Interviewer: A tyrosine sits one residue from the end of our target, an archaeal Toprim domain-containing protein, in a loop beside a largely helical site.

The target sequence: MSLSRRKFDYILEHVKRLKELSMECPVIVEGARDEQALRAVGVEGEILKVQTAGSVVEFCEGIAARYDEVILFTDLDSAGKRIGKAVKKYLTDKGVKVDDNTAKRLMYALDTAEAENLSKRFEKACRRFRYP

The starting nanobody: QVKLEESGGGSVQTGGSLRLTCAASGRTKSIFVMGWFRQAPGKEREFVSGILSSNGFTGYADSVKGRFTISRDNAKNTVDLQMNSLKPEDTAIYYCAATLGVFFSRYGGSSVYWGQGTQVTVSS

Computed backbone of the complex, before any changes:
Amino acid sequence: MSLSRRKFDYILEHVKRLKELSMECPVIVEGARDEQALRAVGVEGEILKVQTAGSVVEFCEGIAARYDEVILFTDLDSAGKRIGKAVKKYLTDKGVKVDDNTAKRLMYALDTAEAENLSKRFEKACRRFRYP
Amino acid sequence: QVKLEESGGGSVQTGGSLRLTCAASGRTKSIFVMGWFRQAPGKEREFVSGILSSNGFTGYADSVKGRFTISRDNAKNTVDLQMNSLKPEDTAIYYCAATLGVFFSRYGGSSVYWGQGTQVTVSS
Repeated sequence: MSLSRRKFDYILEHVKRLKELSMECPVIVEGARDEQALRAVGVEGEILKVQTAGSVVEFCEGIAARYDEVILFTDLDSAGKRIGKAVKKYLTDKGVKVDDNTAKRLMYALDTAEAENLSKRFEKACRRFRYP
Repeated sequence: QVKLEESGGGSVQTGGSLRLTCAASGRTKSIFVMGWFRQAPGKEREFVSGILSSNGFTGYADSVKGRFTISRDNAKNTVDLQMNSLKPEDTAIYYCAATLGVFFSRYGGSSVYWGQGTQVTVSS
């Protein structure tokens, strides 16, 4: 589906929102390439990588001890959805608020299921619309 | 709140160069786009150039493309406008601008902060 100006403005608003939210709470990604992509779209806050822990349980227990809210930014393919669902369930059961809507909206709007591709897709869109 | 201060304006002959600098202070991490507008006598303020904080992408008005270059120093929170091959029609007050919103060049945007302006005069 081709990228319209209205969809591009939507992408801009959600990149801005992600940047703002990341200053207030950590962003959870799967691995280092995802972290690189989020840094490249302007995320400056803390990024936590699931792949650095020995298990999802270990990862989530470390987070629940430190944070009240997180942004979940795992992939939207089958493997990423399984990881994200497990993380969200564990953290929610521990009383941690989980925002996964910002990630879904951005990745759908940029037509990607993988967080690691976000920055390249955003750059391409900016180039197409000569933004700013 | 964001405060912007311009420097580098002045007078130059046609074909000359000037470099403008804008220094931002305050809540600079909330800035989404910074850049430059200009206003010539008897005309409305117009977009000149902008730079996106998230990925460093730049935009230019067609009238300055190829002659002006915008750049950013993230550590100093400054934005420079290198103006080459200046023409008399570039004569204007140049304003630094920053927005916390997404609409910059086309809409003026909500939450736009303006500098006081610096005069650029290009003589024949």

How should I read the mutants?

Designer: Every structure and every effect on binding is a computed prediction, not a measurement. Each mutant is compared with the template, the best design so far. Numbering runs sequentially along each chain, without an antibody scheme. Swapped residues are the binder's, and the partners they touch are the target's.

Interviewer: In CDR1, Lys29 makes a backbone hydrogen bond to Lys19. In CDR2, Leu52 rests against Phe122 and Tyr131. Is binding lower or higher after K29S/L52T?

Designer: Predicted to be far lower, with no reliable pose. Threonine may be too small and polar for those aromatic partners, though either swap could be responsible.

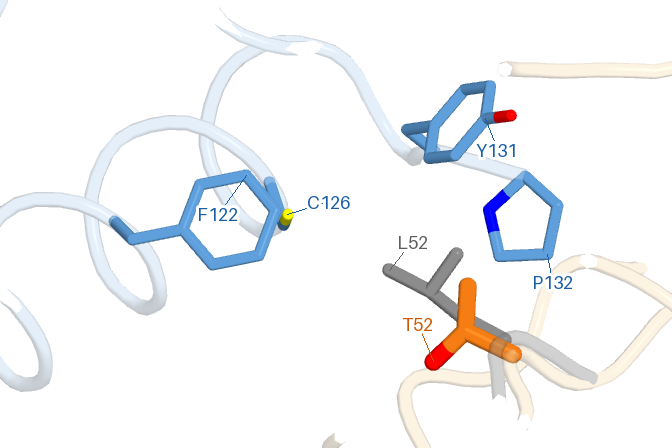
L52T overlaid on the template's pose near target Phe122 and Tyr131, with the old side chain gray, the new orange and target residues blue. Each close-up shows one of several predicted models, with close polar atoms joined by dashes; the description keeps to bonds found in a majority of the models.

Interviewer: CDR2's Ser54 touches Val41, and Asn55 touches Phe122. How does S54H/N55E compare with the template?

Designer: Its predicted affinity falls far short, and its placement is uncertain. These hydrophobic partners may tolerate larger polar groups poorly.

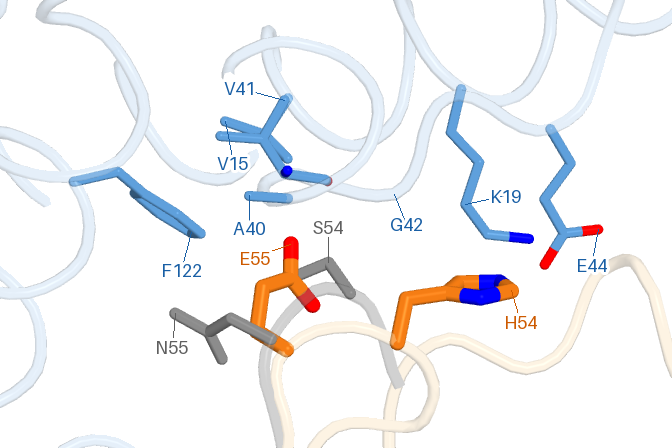
S54H/N55E overlaid on the template's pose near target Val41 and Phe122.

Interviewer: CDR1's Phe32 meets Val15, Lys16 and Tyr131, while CDR3's Phe103 meets Asp9. Tighter or looser after F32I/F103R?

Designer: Much looser, by prediction. No convincing complex forms, perhaps because two broad aromatic surfaces disappear together.

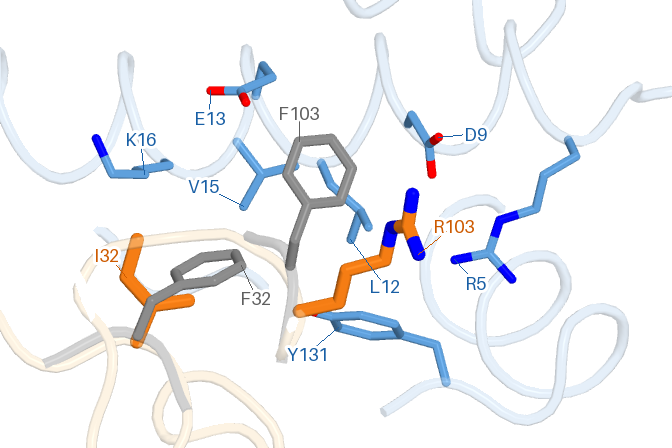
F32I/F103R overlaid on the template's pose near target Asp9, Val15, Lys16 and Tyr131.

Interviewer: In CDR3, Leu100 grazes Lys16. Val102 lies against Leu12, Glu13 and Lys16, with a backbone hydrogen bond to Tyr131. Does L100F/V102P lower or raise binding?

Designer: It lowers predicted binding sharply, leaving the pose unresolved. Proline restricts the backbone and lacks an amide hydrogen, so it may disrupt that bond, but its effect isn't isolated.

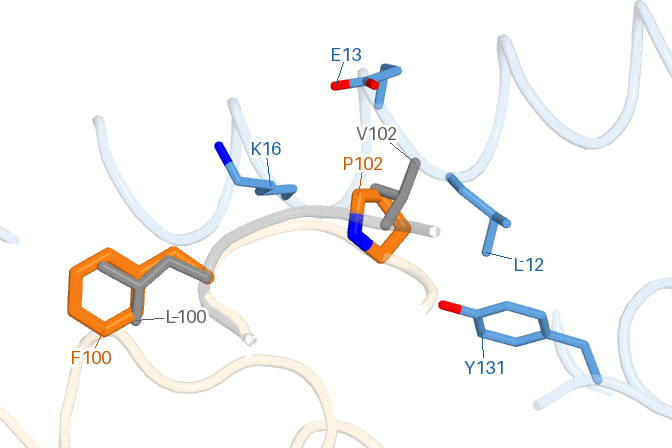
L100F/V102P overlaid on the template's pose near target Leu12, Lys16 and Tyr131.

Interviewer: CDR2's Phe57 covers Glu123, Cys126 and Arg127, and Thr58 brushes Pro132. How does F57Y/T58S measure up?

Designer: It falls short in predicted affinity. Tyr57 leaves Glu123, reaches Tyr131 and Pro132, and hydrogen-bonds to Arg127's backbone, while Ser58 still brushes Pro132. Binder Arg106 loses its salt bridge with Asp9. These mixed changes don't clearly explain the decline.

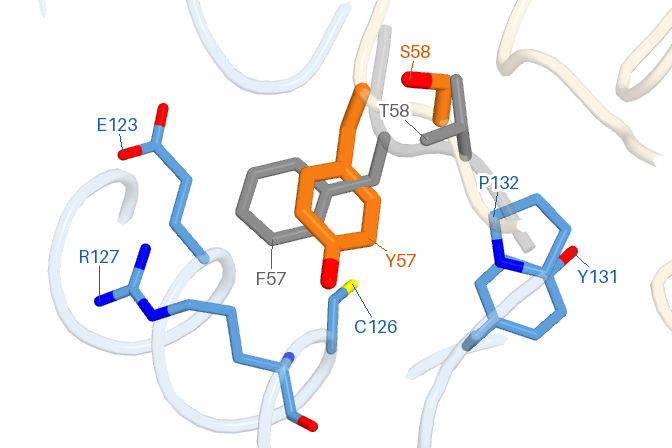
F57Y/T58S beside target Glu123, Cys126, Arg127 and Pro132.

Interviewer: S54F/F57I replaces the serine on Val41 and that same phenylalanine. Tighter or looser?

Designer: Much tighter in the prediction, so this becomes the template. Phe54 spreads across Ala40, Val41, Gly42 and Phe122, and Ile57 keeps Glu123 and Cys126. Binder Asn55 gains a hydrogen bond to Ala40's backbone, although binder Arg106 loses Arg5 and Asp9. Covering the hydrophobic patch plausibly helps, but the swaps share the credit.

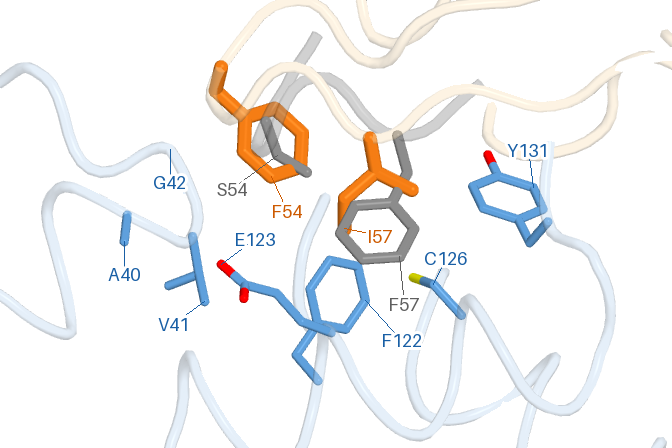
S54F/F57I beside target Val41, Phe122, Glu123 and Cys126.

Interviewer: Lys29 has its backbone bond to Lys19, and Leu100 skims Lys16. Is binding lower or higher after K29A/L100D?

Designer: Higher, as modelled, and both swaps carry forward. Ala29 lightly touches Lys19 and Glu44, and Asp100 skims Lys16. Those contacts explain little, though a more negative binder surface may suit the two target lysines.

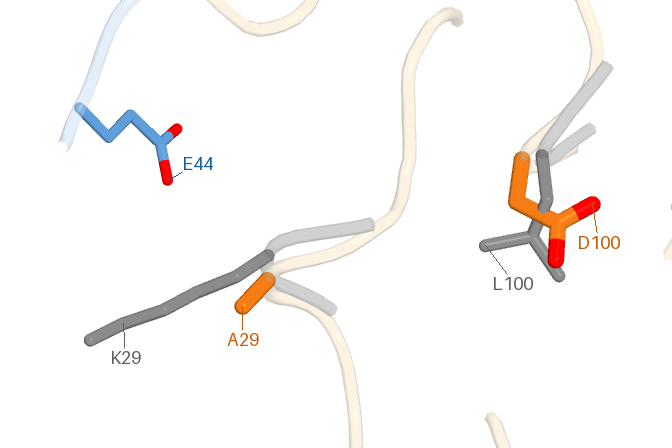
K29A/L100D with target Glu44.

Interviewer: CDR2's Gly50 just reaches Pro132, and Phe103 now lies against Asp9, Leu12 and Tyr131. How does G50S/F103R compare?

Designer: It falls far below the template in predicted affinity, without a dependable pose. Both mutants carrying Arg103 fare badly, suggesting that a positive charge near Asp9 cannot replace the ring, though each includes another swap.

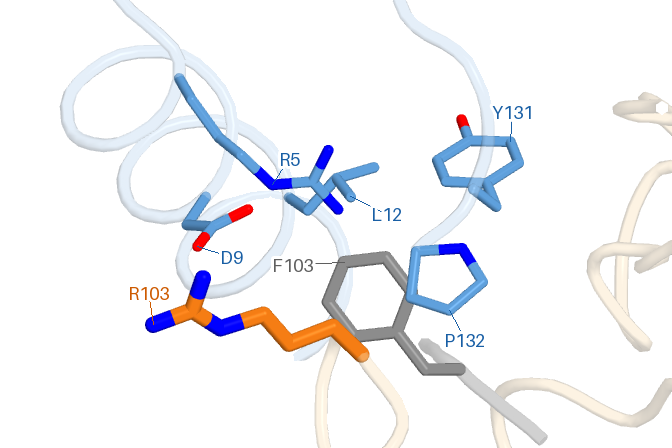
F103R with target Asp9, Leu12 and Tyr131.

Interviewer: CDR2's Ile51 grazes Pro132, and Phe54 covers the patch around Val41 and Phe122. Tighter or looser after I51M/F54Y?

Designer: Predicted to be far looser, with no settled placement. Tyrosine's hydroxyl may be costly to bury there, or methionine may disturb the loop.

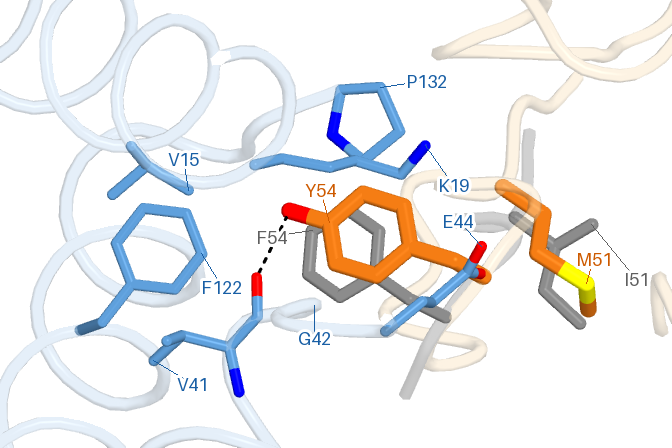
I51M/F54Y with target Val41, Phe122 and Pro132.

Interviewer: Asp100 skims Lys16, and Phe103 contacts Asp9, Leu12 and Tyr131. Does binding fall or rise with D100F/F103I?

Designer: Computed binding falls steeply. Phe100 still only skims Lys16, and Ile103 makes no lasting contact. Isoleucine probably lacks the ring's reach, and losing aspartate's charge may also hurt.

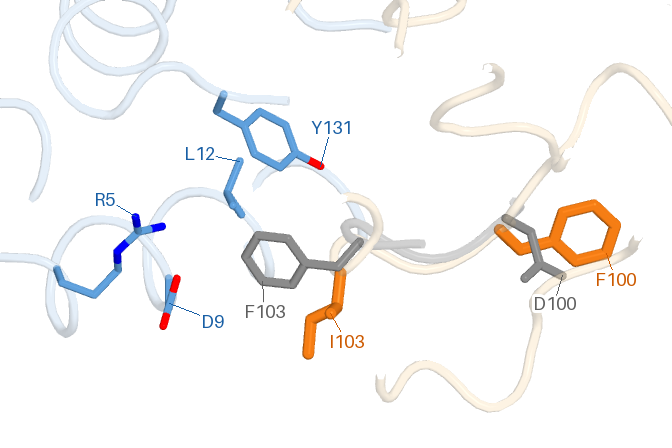
D100F/F103I with target Asp9, Leu12 and Tyr131.

Interviewer: Phe32 rests on Val15 and Lys16, which Asp100 also grazes. Where does F32L/D100V stand against the template?

Designer: Far behind in predicted affinity. Leu32 merely brushes Tyr131, and Val100 grazes Lys16. Binder Val33 gains Tyr131, but the binder's Leu52 loses Pro132, Asn55 its bond to Ala40, and Phe103 its contact with Leu12. The ring at 32 may help seat the other loops.

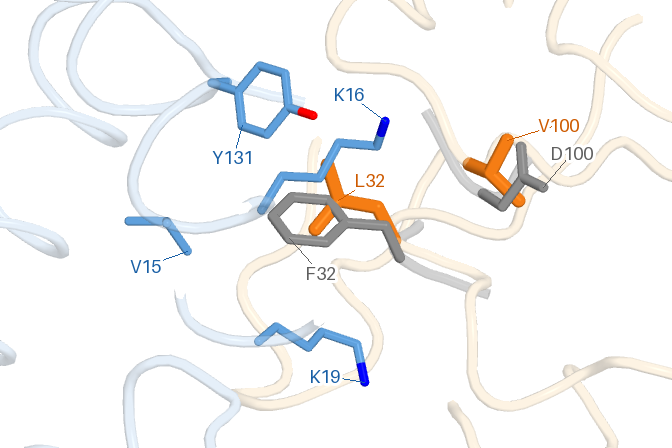
F32L/D100V with target Val15, Lys16 and Tyr131.

Interviewer: Ala29 lightly touches Lys19 and Glu44, as Asp100 does Lys16. Tighter or looser after A29S/D100W?

Designer: Looser, the prediction says. Ser29 brushes Lys19 and Trp100 makes a backbone hydrogen bond to Lys16, but binder Phe103 loses Tyr131. That loss, or the missing negative charge, may outweigh the new bond.

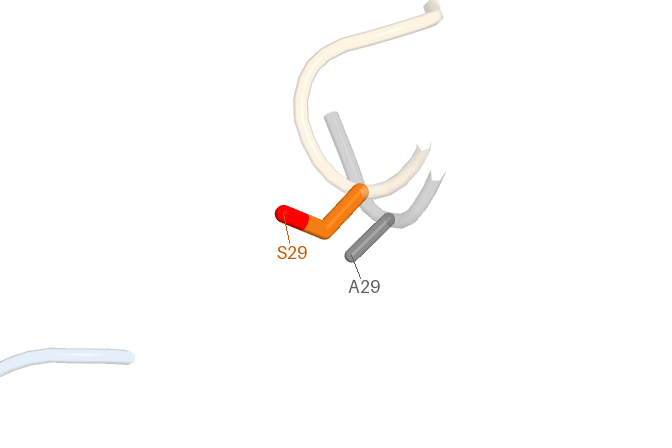
A29S, with no target residue close enough to draw.

Interviewer: CDR1's Ile31 just reaches Lys19, while Phe54 sits on Ala40, Val41, Gly42 and Phe122. Lower or higher binding after I31M/F54Y?

Designer: Far lower by prediction, and no trustworthy pose emerges. Tyr54 now fares badly alongside two different swaps, which casts suspicion on its hydroxyl without proving the case.

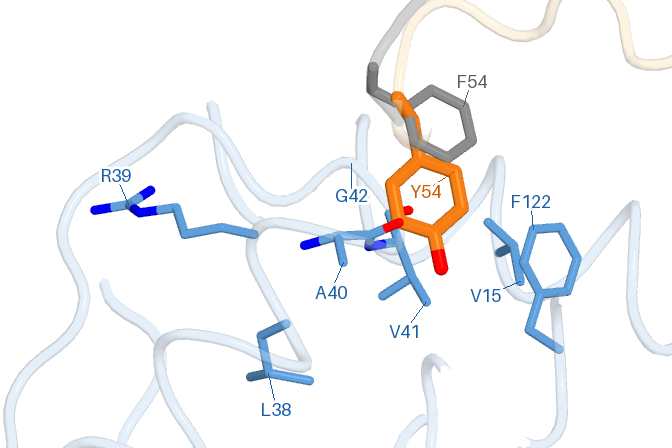
F54Y overlaid on the template's pose near target Ala40, Val41, Gly42 and Phe122.

Interviewer: Leu52 touches Phe122, Tyr131 and Pro132, and Phe103 touches Asp9, Leu12 and Tyr131. How does L52I/F103Y compare?

Designer: It outperforms the template in predicted affinity and replaces it. Tyr103 keeps the ring's contacts and adds hydrogen bonds to Arg5 and Asp9. Ile52 retains Tyr131 and Pro132 but not Phe122, and binder Asn55 loses its bond to Ala40. This hydroxyl finds polar partners, a likely benefit, although Ile52 may contribute too.

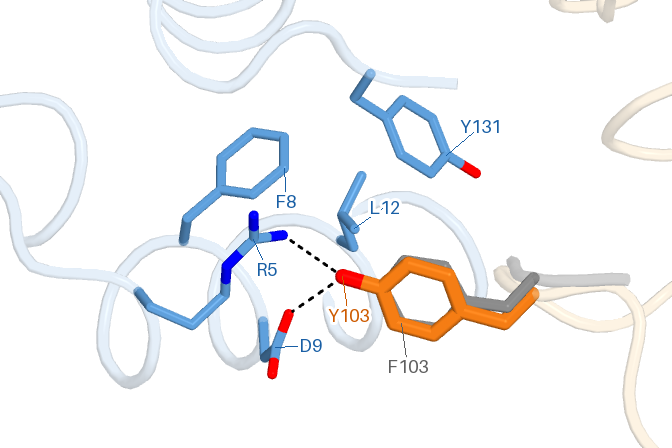
F103Y beside target Arg5, Asp9, Leu12 and Tyr131.

Interviewer: I52F/Y103K replaces the isoleucine on Tyr131 and Pro132 and the tyrosine bonded to Arg5 and Asp9. Tighter or looser?

Designer: Much looser, as computed. Phe52 adds Phe122 and Cys126, but Lys103 finds no stable partner. The binder's Asn55 and Asp100 gain hydrogen bonds to Ala40 and Lys16 respectively, while its Phe32 loses Tyr131 and Ile57 loses Cys126. Removing the ring at 103 probably outweighs the gains.

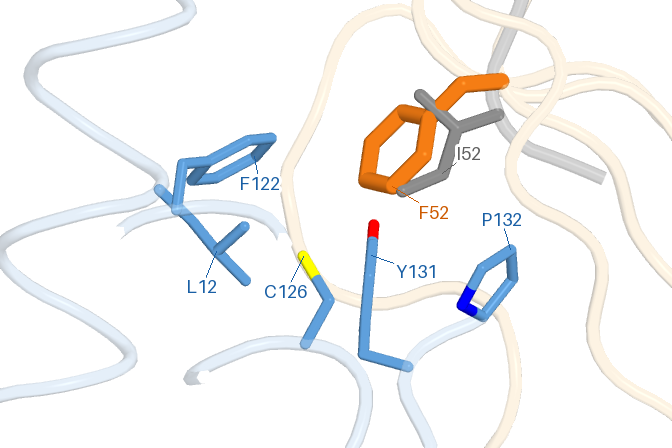
I52F beside target Phe122, Cys126, Tyr131 and Pro132.

Interviewer: Which design comes out best overall?

Designer: The one carrying K29A/L52I/S54F/F57I/L100D/F103Y. It is predicted to bind far better than the start, with a confidently modelled interface.

Its sequence: QVKLEESGGGSVQTGGSLRLTCAASGRTASIFVMGWFRQAPGKEREFVSGIISFNGITGYADSVKGRFTISRDNAKNTVDLQMNSLKPEDTAIYYCAATDGVYFSRYGGSSVYWGQGTQVTVSS

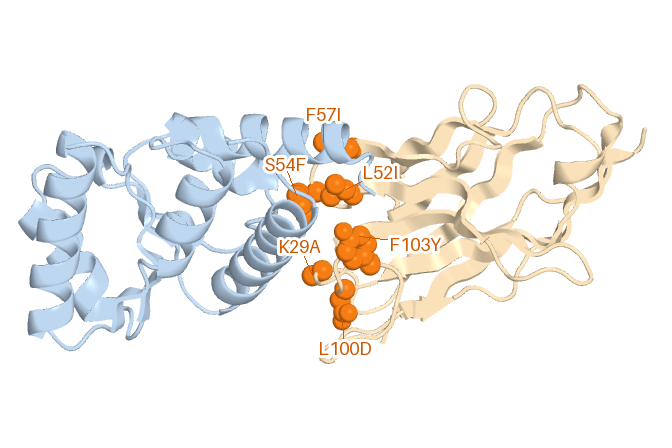
The final complex, with the target pale blue, the binder pale orange and side chains that differ from the start as orange spheres.

Interviewer: So what does this target want from a binder?

Designer: The predictions favor surrounding target Tyr131 with the binder's Phe32, Val33, Ile52, Val102 and Tyr103, with Val102 also supplying a backbone hydrogen bond. They favor rings matched to their surroundings: phenylalanine at 54 on the hydrophobic patch around Val41 and Phe122, and tyrosine at 103, where Arg5 and Asp9 can meet its hydroxyl. Binder Ile57 covers Glu123 and Cys126, and framework Asp62 forms a salt bridge with target Arg130. At the binder's rim, alanine at 29 and aspartate at 100 appear to suit the target's lysines.

Since the swaps come in pairs, the warnings are inferences: avoid nonaromatic residues at 32 or 103, polar rings at 54, proline at 102, and trading aspartate at 100 for a hydrophobic side chain.